The target is a thioredoxin family protein from an Armatimonadota bacterium.

Target sequence: MRIEVIEVEPPCKKCKALLENARRAVEEAGLKAEVVKINALSEKAFQKYGLLLVPALDIDGVVVSQGKVLRAGQIAKLLGGKAR

Starting antibody Fv, numbered sequentially along each chain: VH: EVQLQQSGPELVQPGASVKISCKTSGYTFNDFVMHWVKQSHGKSLEWIGGIIPSIGKASYKQSFKDKATLTVDKSSSTAYMELNSLTSEDSAVYYCATQDFDYWGQGTLVTVSA VL: DILLTQSPAILSVSPGERVSFSCRASQSVFDDLHWFQQRINGSPRLLIEYATNLASGIPSRFSGSGSGTDFTLTINSVESEDIADYYCQQILHNRMTFGSGTKLEIK

This is the structural model for those sequences.
């Protein structure tokens, strides 16, 4: 399972909060998931995602939120729907 | 403190082009999407597109891809929208807005003469 | 594209009355819905973000509720400065859409 936190560099306040919440959700769920940061302002990110509102959250190739900070509990519910 | 100051009203002839400016201050221009929105008289708001200033890349609503061109000047923290091949249907107020839609420019009235 | 249908087109109320605005989406937008106020000759003003969260500087008489396809903006006690058009906006997809709007009038 791969979780991408799509943010600006250097990270904004919302970006930092979403990353922390994503890591907490993975830890509290006891999941083996890779949480990575992606620079939304890069050419690579634009080619993959187009125009996203930051911060955004991608779970296994699906953008599940943009422009807002999901709480760890909300992310955990989304991870539960992705459990194998 | 966040301010979006748009260029003044435009009266133009059919077939012409117009370029609207949106000068920003009070936030980090390069790090966030700038949106553009159209409002025809007495009608709802219509998203035109948005641009990422740091890379100069824009995304457009399909109906505006051949009508609008979004650009930026990073050194002056200014976004631009050019509208081409104007018709009476392009007569509207045009707004720039910040990424979270929490700050809007004052609007630029474009009137295409009959 | 996600269609947002606002009803009614016009609301007429007296000062101090409670009023509710409806916005219905053609498909679920979860909680990715904003509400805006636009006074005559003014720019849109963000009132509610993400269905329920009051935007910075907005009076507490404004509130939002709903999720999925059915959303409500409520003004507990209408004041004369609330005369405006009100729009919903979905932000689920990159190609954001706005509702048709509801005009608030004073009787």
């Amino acid at each position: 399972m791969r979780i991408e936190v799509i943010e600006v560099e250097p990270p904004c306040k919302k970006c930092k909060a979403l990353l922390e919440n994503a890591r907490r959700a993975v830890e509290e769920a006891g999941l083996k998931a890779e949480v990575v940061k992606i620079n939304a302002l890069s050419e690579k990110a634009f080619q993959k995602y187009g125009l996203l509102l930051v911060p955004a959250l991608d779970i296994d190739g699906v953008v599940v939120s943009q422009g807002k900070v999901l709480r760890a509990g909300q992310i955990a519910k989304l991870l539960g729907g992705k459990a194998r | 403190e966040v301010q979006l100051q748009q260029s003044g009203p435009e009266l133009v002839q059919p077939g012409a082009s117009v370029k609207i400016s949106c000068k920003t201050s009070g936030y980090t221009f390069n790090d966030f999407v700038m949106h553009w929105v159209k409002q025809s008289h007495g009608k709802s708001l219509e998203w035109i597109g948005g641009i990422i200033p740091s890379i100069g890349k824009a995304s457009y609503k399909q109906s505006f891809k051949d009508k609008a061109t979004l650009t930026v000047d990073k050194s002056s923290s200014t976004a631009y929208m050019e509208l081409n091949s104007l018709t009476s249907e392009d007569s509207a107020v045009y707004y720039c807005a910040t990424q979270d839609f929490d700050y809007w420019g004052q609007g630029t009235l474009v009137t295409v003469s009959a | 594209d996600i269609l947002l249908t606002q009803s009614p087109a016009i609301l007429s109320v007296s000062p101090g009355e409670r009023v509710s605005f409806s916005c219905r989406a053609s498909q679920s937008v979860f909680d990715d819905l904003h509400w805006f106020q636009q006074r005559i000759n003014g720019s849109p003003r963000l009132l509610i973000e993400y269905a329920t969260n009051l935007a910075s500087g907005i009076p507490s008489r404004f509130s939002g509720s709903g999720s999925g396809t059915d959303f409500t903006l409520t003004i507990n006690s209408v004041e004369s400065e609330d005369i405006a058009d009100y729009y919903c906006q979905q932000i689920l997809h990159n190609r954001m859409t706005f509702g048709s709007g509801t005009k608030l009038e004073i009787k």

All structures and binding effects here come from computation, and none has been measured.

Round 1. Would light-chain D31S with Y50H be a step backward for this binder?

Result: Yes, predicted binding worsens. In the parent, D31 in CDR-L1 forms a salt bridge with target K68, while Y50 in CDR-L2 packs against K68 and hydrogen-bonds to the target backbone at G67 and K68. The variant cannot be placed reliably. Losing the negative charge may matter, but the mutations are not separated.

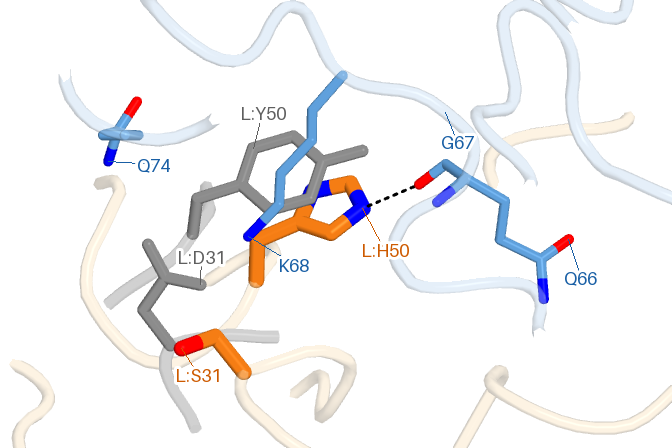
Light-chain D31S and Y50H near target G67 and K68, with old side chains gray, new ones orange and target residues blue. Only one of the repeated predictions is pictured each time, with dashes for its possible hydrogen bonds; the text counts only contacts that most of the models share.

Round 2. Does heavy-chain Q99E bind more tightly or more loosely than the parent?

Result: More loosely, by prediction. Q99 in CDR-H3 rests against target L53 and hydrogen-bonds to the backbone of target V54. Glutamate has a similar shape but carries a charge. Its pose here is uncertain, so the contacts leave the decline unexplained.

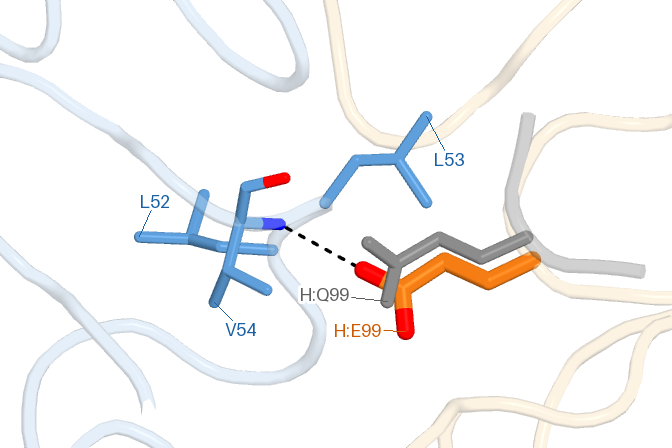
Heavy-chain Q99E beside target L52, L53 and V54.

Round 3. Would dropping heavy-chain G50V with A58W from the panel mean missing a better binder?

Result: No, computed binding declines. These CDR-H2 residues only graze the target, G50 at L51 and A58 at F46. Both replacements add bulk, and no dependable pose emerges, so crowding is a possible cause.

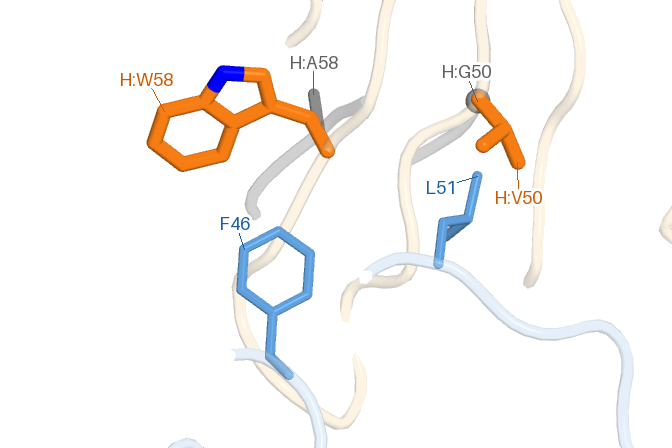
Heavy-chain G50V and A58W laid onto the parent's pose, near target F46 and L51.

Round 4. Would heavy-chain S54N with D100K set the binder back?

Result: Yes, modelled binding weakens. S54 in CDR-H2 lies against target L41, and D100 in CDR-H3 forms a salt bridge with target K14. The new contacts are unresolved. Lysine facing lysine could repel, though S54N may contribute too.

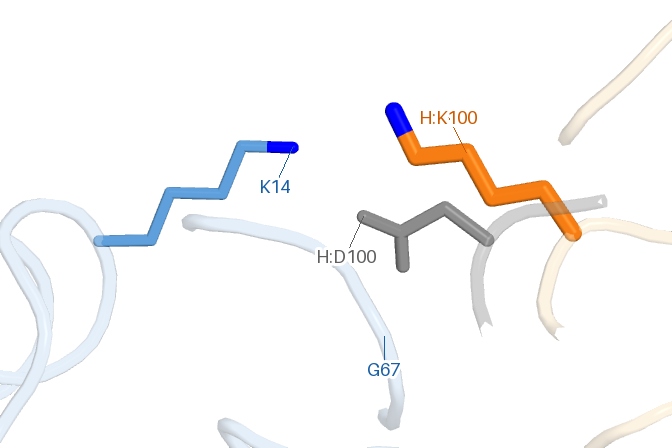
Heavy-chain D100K near target K14 and G67.

Round 5. Is heavy-chain F32M with V33N a tighter or looser binder than the parent?

Result: Looser, in the prediction. In CDR-H1, F32 packs against target C12 and V54, and V33 against target L51. The variant has no trustworthy pose. Trading a rigid ring for a flexible chain, and a nonpolar group for an amide, plausibly suits this hydrophobic surface less well.

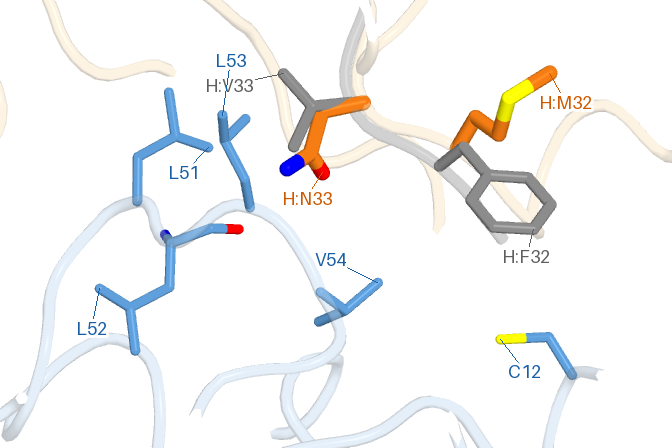
Heavy-chain F32M and V33N laid onto the parent's pose, near target C12, L51 and V54.

Round 6. Would skipping heavy-chain D100G with light-chain L92F mean overlooking a better binder?

Result: No, predicted binding falls, and the pose is unsettled. Glycine cannot keep D100's salt bridge to target K14. L92 in CDR-L3 hydrogen-bonds to target Q66 through its backbone, which phenylalanine could also do. That casts suspicion on the lost charge without isolating it.

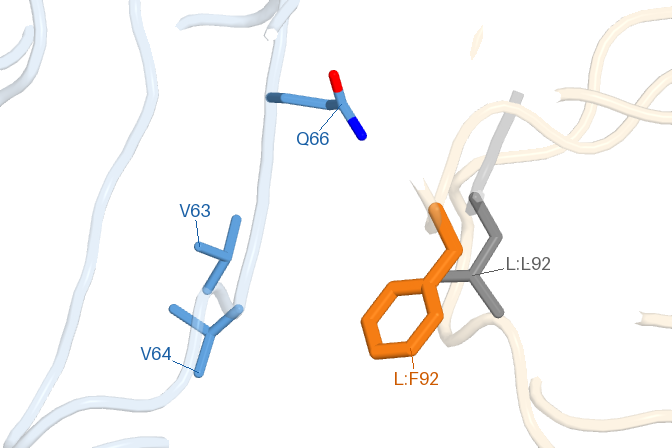
Light-chain L92F near target V63, V64 and Q66.

Round 7. Would heavy-chain S54Q with I55A be a step backward?

Result: No, predicted binding roughly stands still, and the parent stays. In CDR-H2, Q54 keeps serine's contact with target L41 and adds a hydrogen bond to the backbone of target E9. A55 retains isoleucine's contact with L41 but loses target F46, while heavy-chain K57 gains a hydrogen bond to the L41 backbone. The polar gains may offset the lost packing.

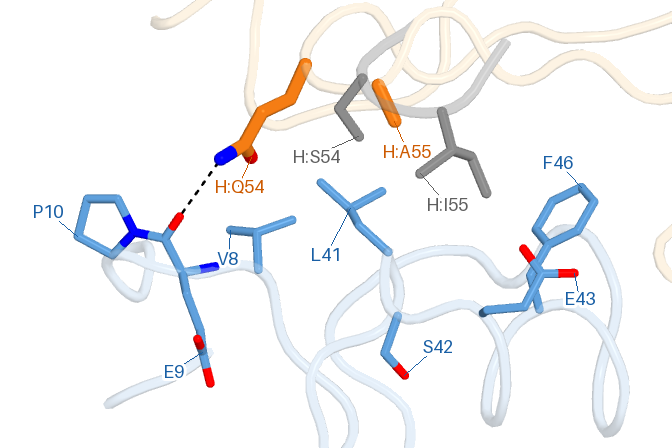
Heavy-chain S54Q and I55A near target E9, L41 and F46.

Round 8. Does heavy-chain Q99L tighten or loosen binding?

Result: It loosens computed binding and leaves the pose in doubt. Leucine might pack against target L53, but its side chain cannot reproduce glutamine's hydrogen bond to the target V54 backbone. This position seems to need a polar tip despite its greasy neighbours.

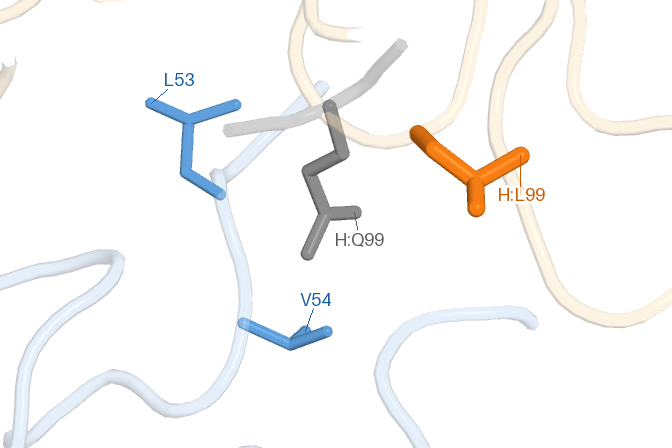
Heavy-chain Q99L beside target L53 and V54.

Round 9. Would leaving out light-chain D31R mean missing a better binder?

Result: No, modelled binding declines. Arginine puts a positive charge where aspartate pairs with target K68. No reliable placement is found, but this lone mutation suggests that the acid's attraction to K68 matters.

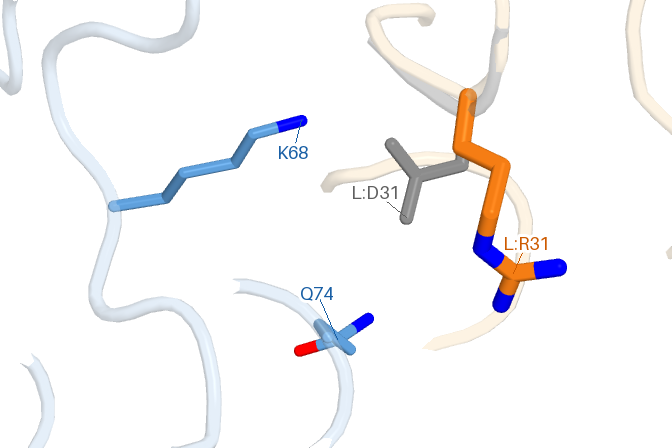
Light-chain D31R near target K68 and Q74.

Round 10. Would heavy-chain V33A with K57L be a setback?

Result: Yes, binding is expected to worsen. V33 packs against target L51, and K57 in CDR-H2 against target F46. Alanine offers less nonpolar surface, and leucine removes a charge. With the pose unresolved, either could be responsible.

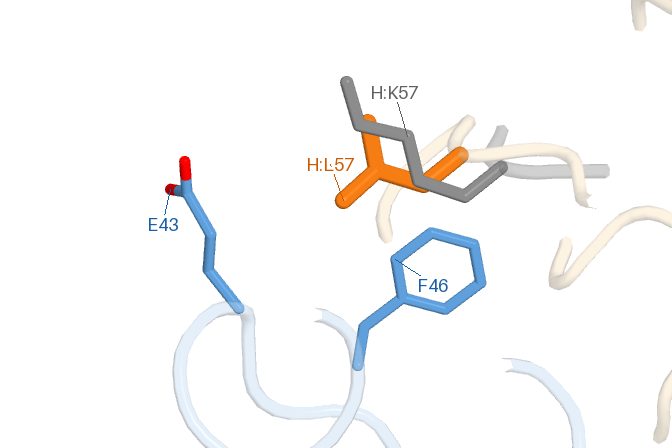
Heavy-chain K57L near target E43 and F46.

Round 11. Does heavy-chain H35Y with light-chain I91F hold the target more tightly or more loosely?

Result: More loosely, according to the model. H35 in CDR-H1 just brushes target L53, as I91 in CDR-L3 does target Q66. The larger aromatic side chains may not fit, although the variant's placement is too uncertain to show this.

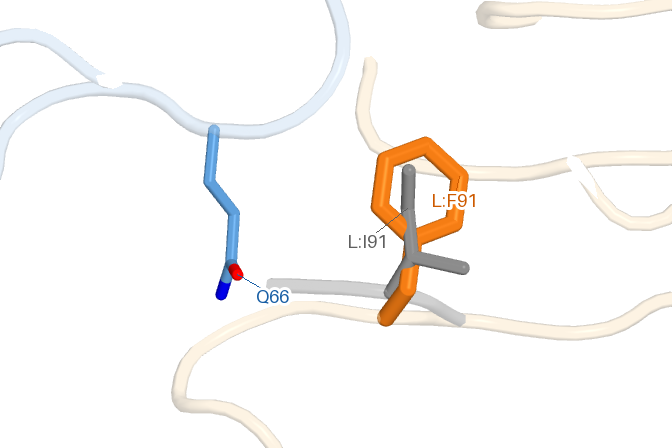
Light-chain I91F laid onto the parent's pose, near target Q66.

Round 12. Would dropping light-chain Y50N mean missing a better binder?

Result: Yes, it is predicted to bind better and becomes the parent. Asparagine still packs against target K68 but gives up tyrosine's hydrogen bonds to the target backbone at G67 and K68. Heavy-chain I55 also loses contact with target L41. These losses do not explain the gain, but they suggest that those hydrogen bonds are dispensable.

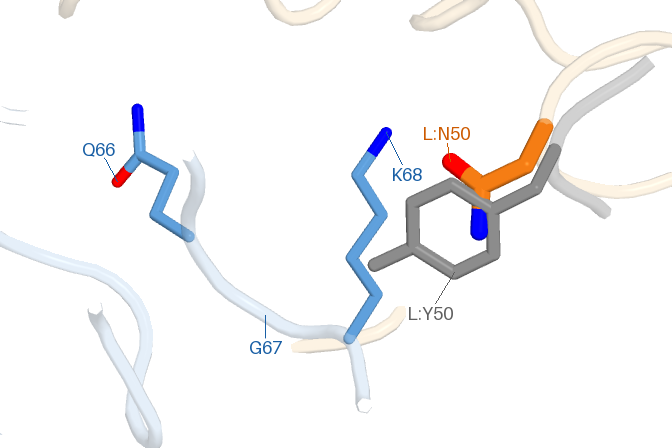
Light-chain Y50N near target Q66, G67 and K68.

Round 13. Would heavy-chain N30T with D100L be a step backward?

Result: Yes, predicted binding worsens sharply, with no credible pose. N30 in CDR-H1 only skims target L41, whereas leucine at 100 forfeits the salt bridge to target K14. Every variant lacking D100 fares worse, which points to that charge pair, though each carries another mutation.

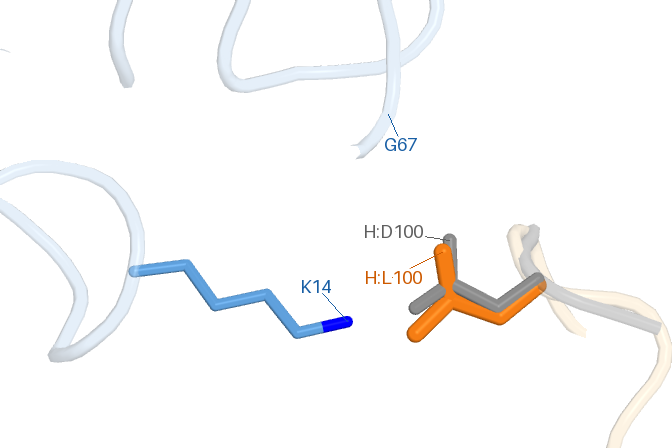
Heavy-chain D100L laid onto the parent's pose, near target K14 and G67.

Round 14. Does heavy-chain G50R with K57S bind more tightly or more loosely than the parent?

Result: Far more loosely, by computation. In this parent, K57 forms a salt bridge with target E43 as well as packing against target F46. Serine lacks that charge and reach, while arginine brings bulk and charge where glycine grazes target L51. Either could explain the decline, but the pose is unreliable.

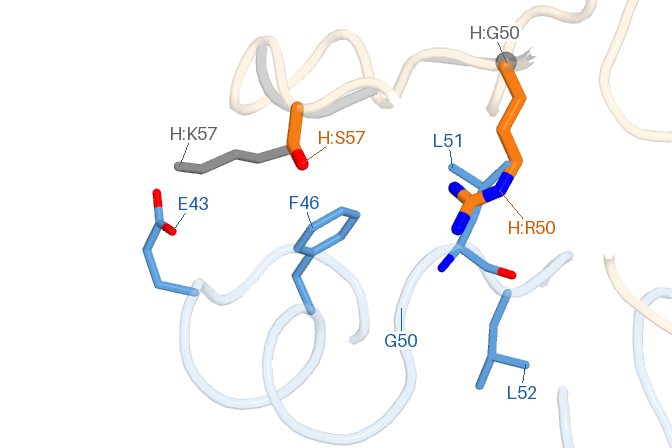
Heavy-chain G50R and K57S laid onto the parent's pose, near target E43, F46 and L51.

Round 15. Would setting aside heavy-chain G50P with S54Y cost us a better binder?

Result: No, modelled binding drops steeply, and the placement is unclear. G50 and S54 make only glancing contact with target L51 and L41, respectively. Proline restricts the backbone and tyrosine adds a large ring. Every G50 replacement accompanies a decline, hinting at a need for glycine, but none is tested alone.

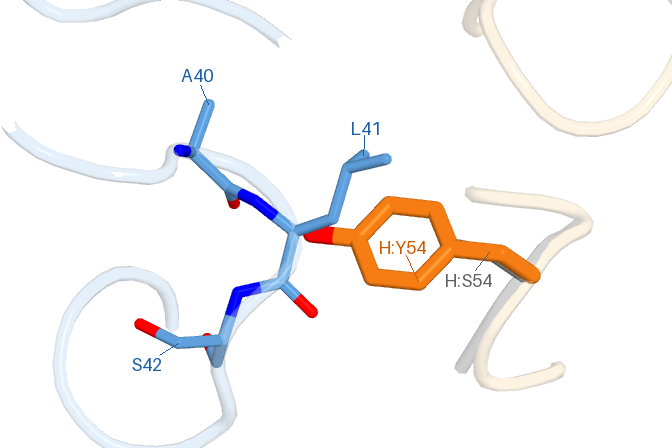
Heavy-chain S54Y laid onto the parent's pose, near target A40, L41 and S42.

Round 16. Would heavy-chain D31S with light-chain N94I set the binder back?

Result: No, it is a predicted step forward and becomes the parent. In CDR-H1, D31 packs against target V8, while serine only brushes V8 and L41. In CDR-L3, N94 grazes target L51, while isoleucine packs against both L51 and L53. Elsewhere, heavy-chain I52 gains target L41, heavy-chain I52 and I55 lose target F46, and light-chain M96 loses target L53. Covering the leucines with a nonpolar side chain plausibly helps, though D31S may share the credit.

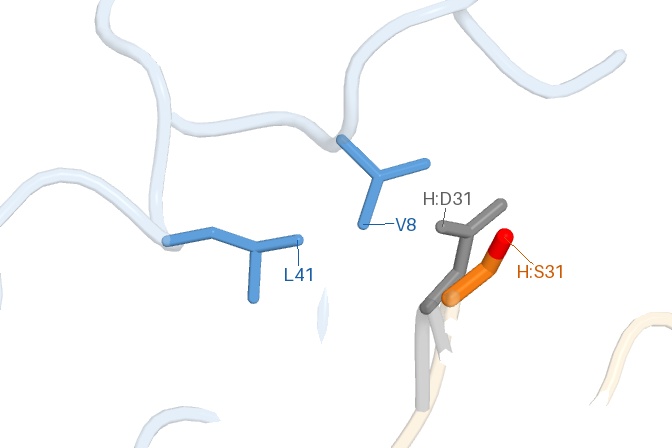
Heavy-chain D31S near target V8 and L41.

Round 17. Does heavy-chain S54A with Q99E bind more tightly or more loosely than the parent?

Result: Far more tightly, by prediction, and both mutations are kept. Alanine packs against target L41, which serine only skims. E99 preserves glutamine's contact with target L53 and its hydrogen bond to the target V54 backbone. Heavy-chain I52 and I55 regain target F46, I52 leaves L41, and the light-chain L92 backbone again hydrogen-bonds to target Q66. Since Q99E alone weakens the starting design's predicted binding, its effect may depend on S54A or the inherited mutations. Neither change can take sole credit.

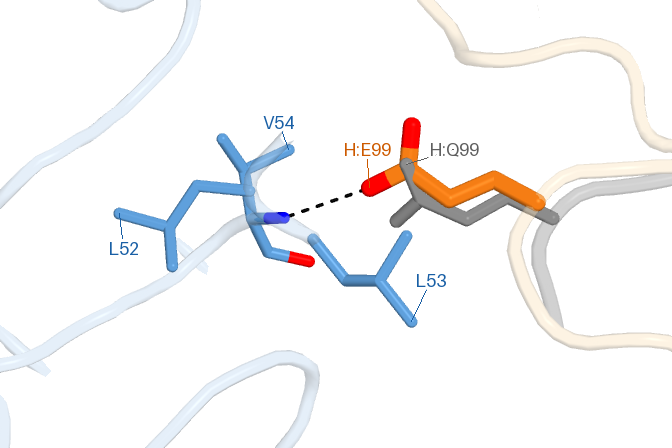
Heavy-chain Q99E beside target L52, L53 and V54.

The best design combines heavy-chain D31S, S54A and Q99E with light-chain Y50N and N94I. It is predicted to bind far better than the start, with a confidently modelled interface.

Final sequence: VH: EVQLQQSGPELVQPGASVKISCKTSGYTFNSFVMHWVKQSHGKSLEWIGGIIPAIGKASYKQSFKDKATLTVDKSSSTAYMELNSLTSEDSAVYYCATEDFDYWGQGTLVTVSA VL: DILLTQSPAILSVSPGERVSFSCRASQSVFDDLHWFQQRINGSPRLLIENATNLASGIPSRFSGSGSGTDFTLTINSVESEDIADYYCQQILHIRMTFGSGTKLEIK

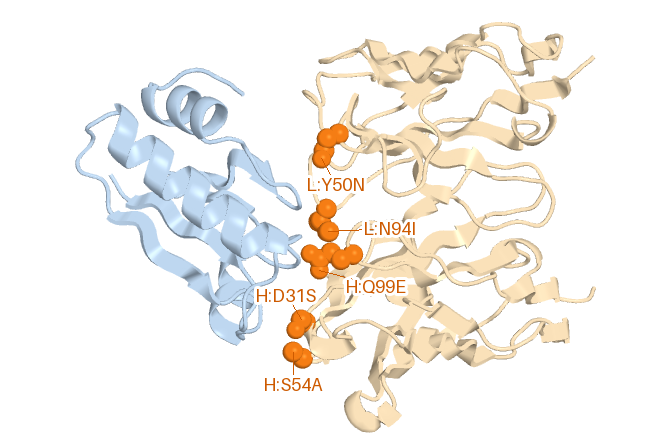
The final complex, with the target pale blue, the binder pale orange and side chains that differ from the start as orange spheres.

For this target, the predictions favor nonpolar cover for its hydrophobic surface. Heavy-chain V33 and light-chain I94 meet target L51 and L53, heavy-chain F32 meets V8 and V54, heavy-chain I52, I55 and K57 meet F46, and the small heavy-chain A54 meets L41. Heavy-chain 99 appears to need a side chain that can hydrogen-bond to the target V54 backbone, with the choice of glutamine or glutamate depending on context.

They also favor acids opposite the target's positive charges: heavy-chain D100 at K14, light-chain D31 at K68, and light-chain D32 at K68 and R84. At light-chain 50, asparagine is preferred to tyrosine.

The clearest changes to avoid are a positive charge at light-chain 31 and leucine at heavy-chain 99. Paired mutations argue more tentatively against removing heavy-chain D100 or K57, replacing heavy-chain G50, shrinking heavy-chain V33 or making it polar, and adding large rings where the parent only grazes the target.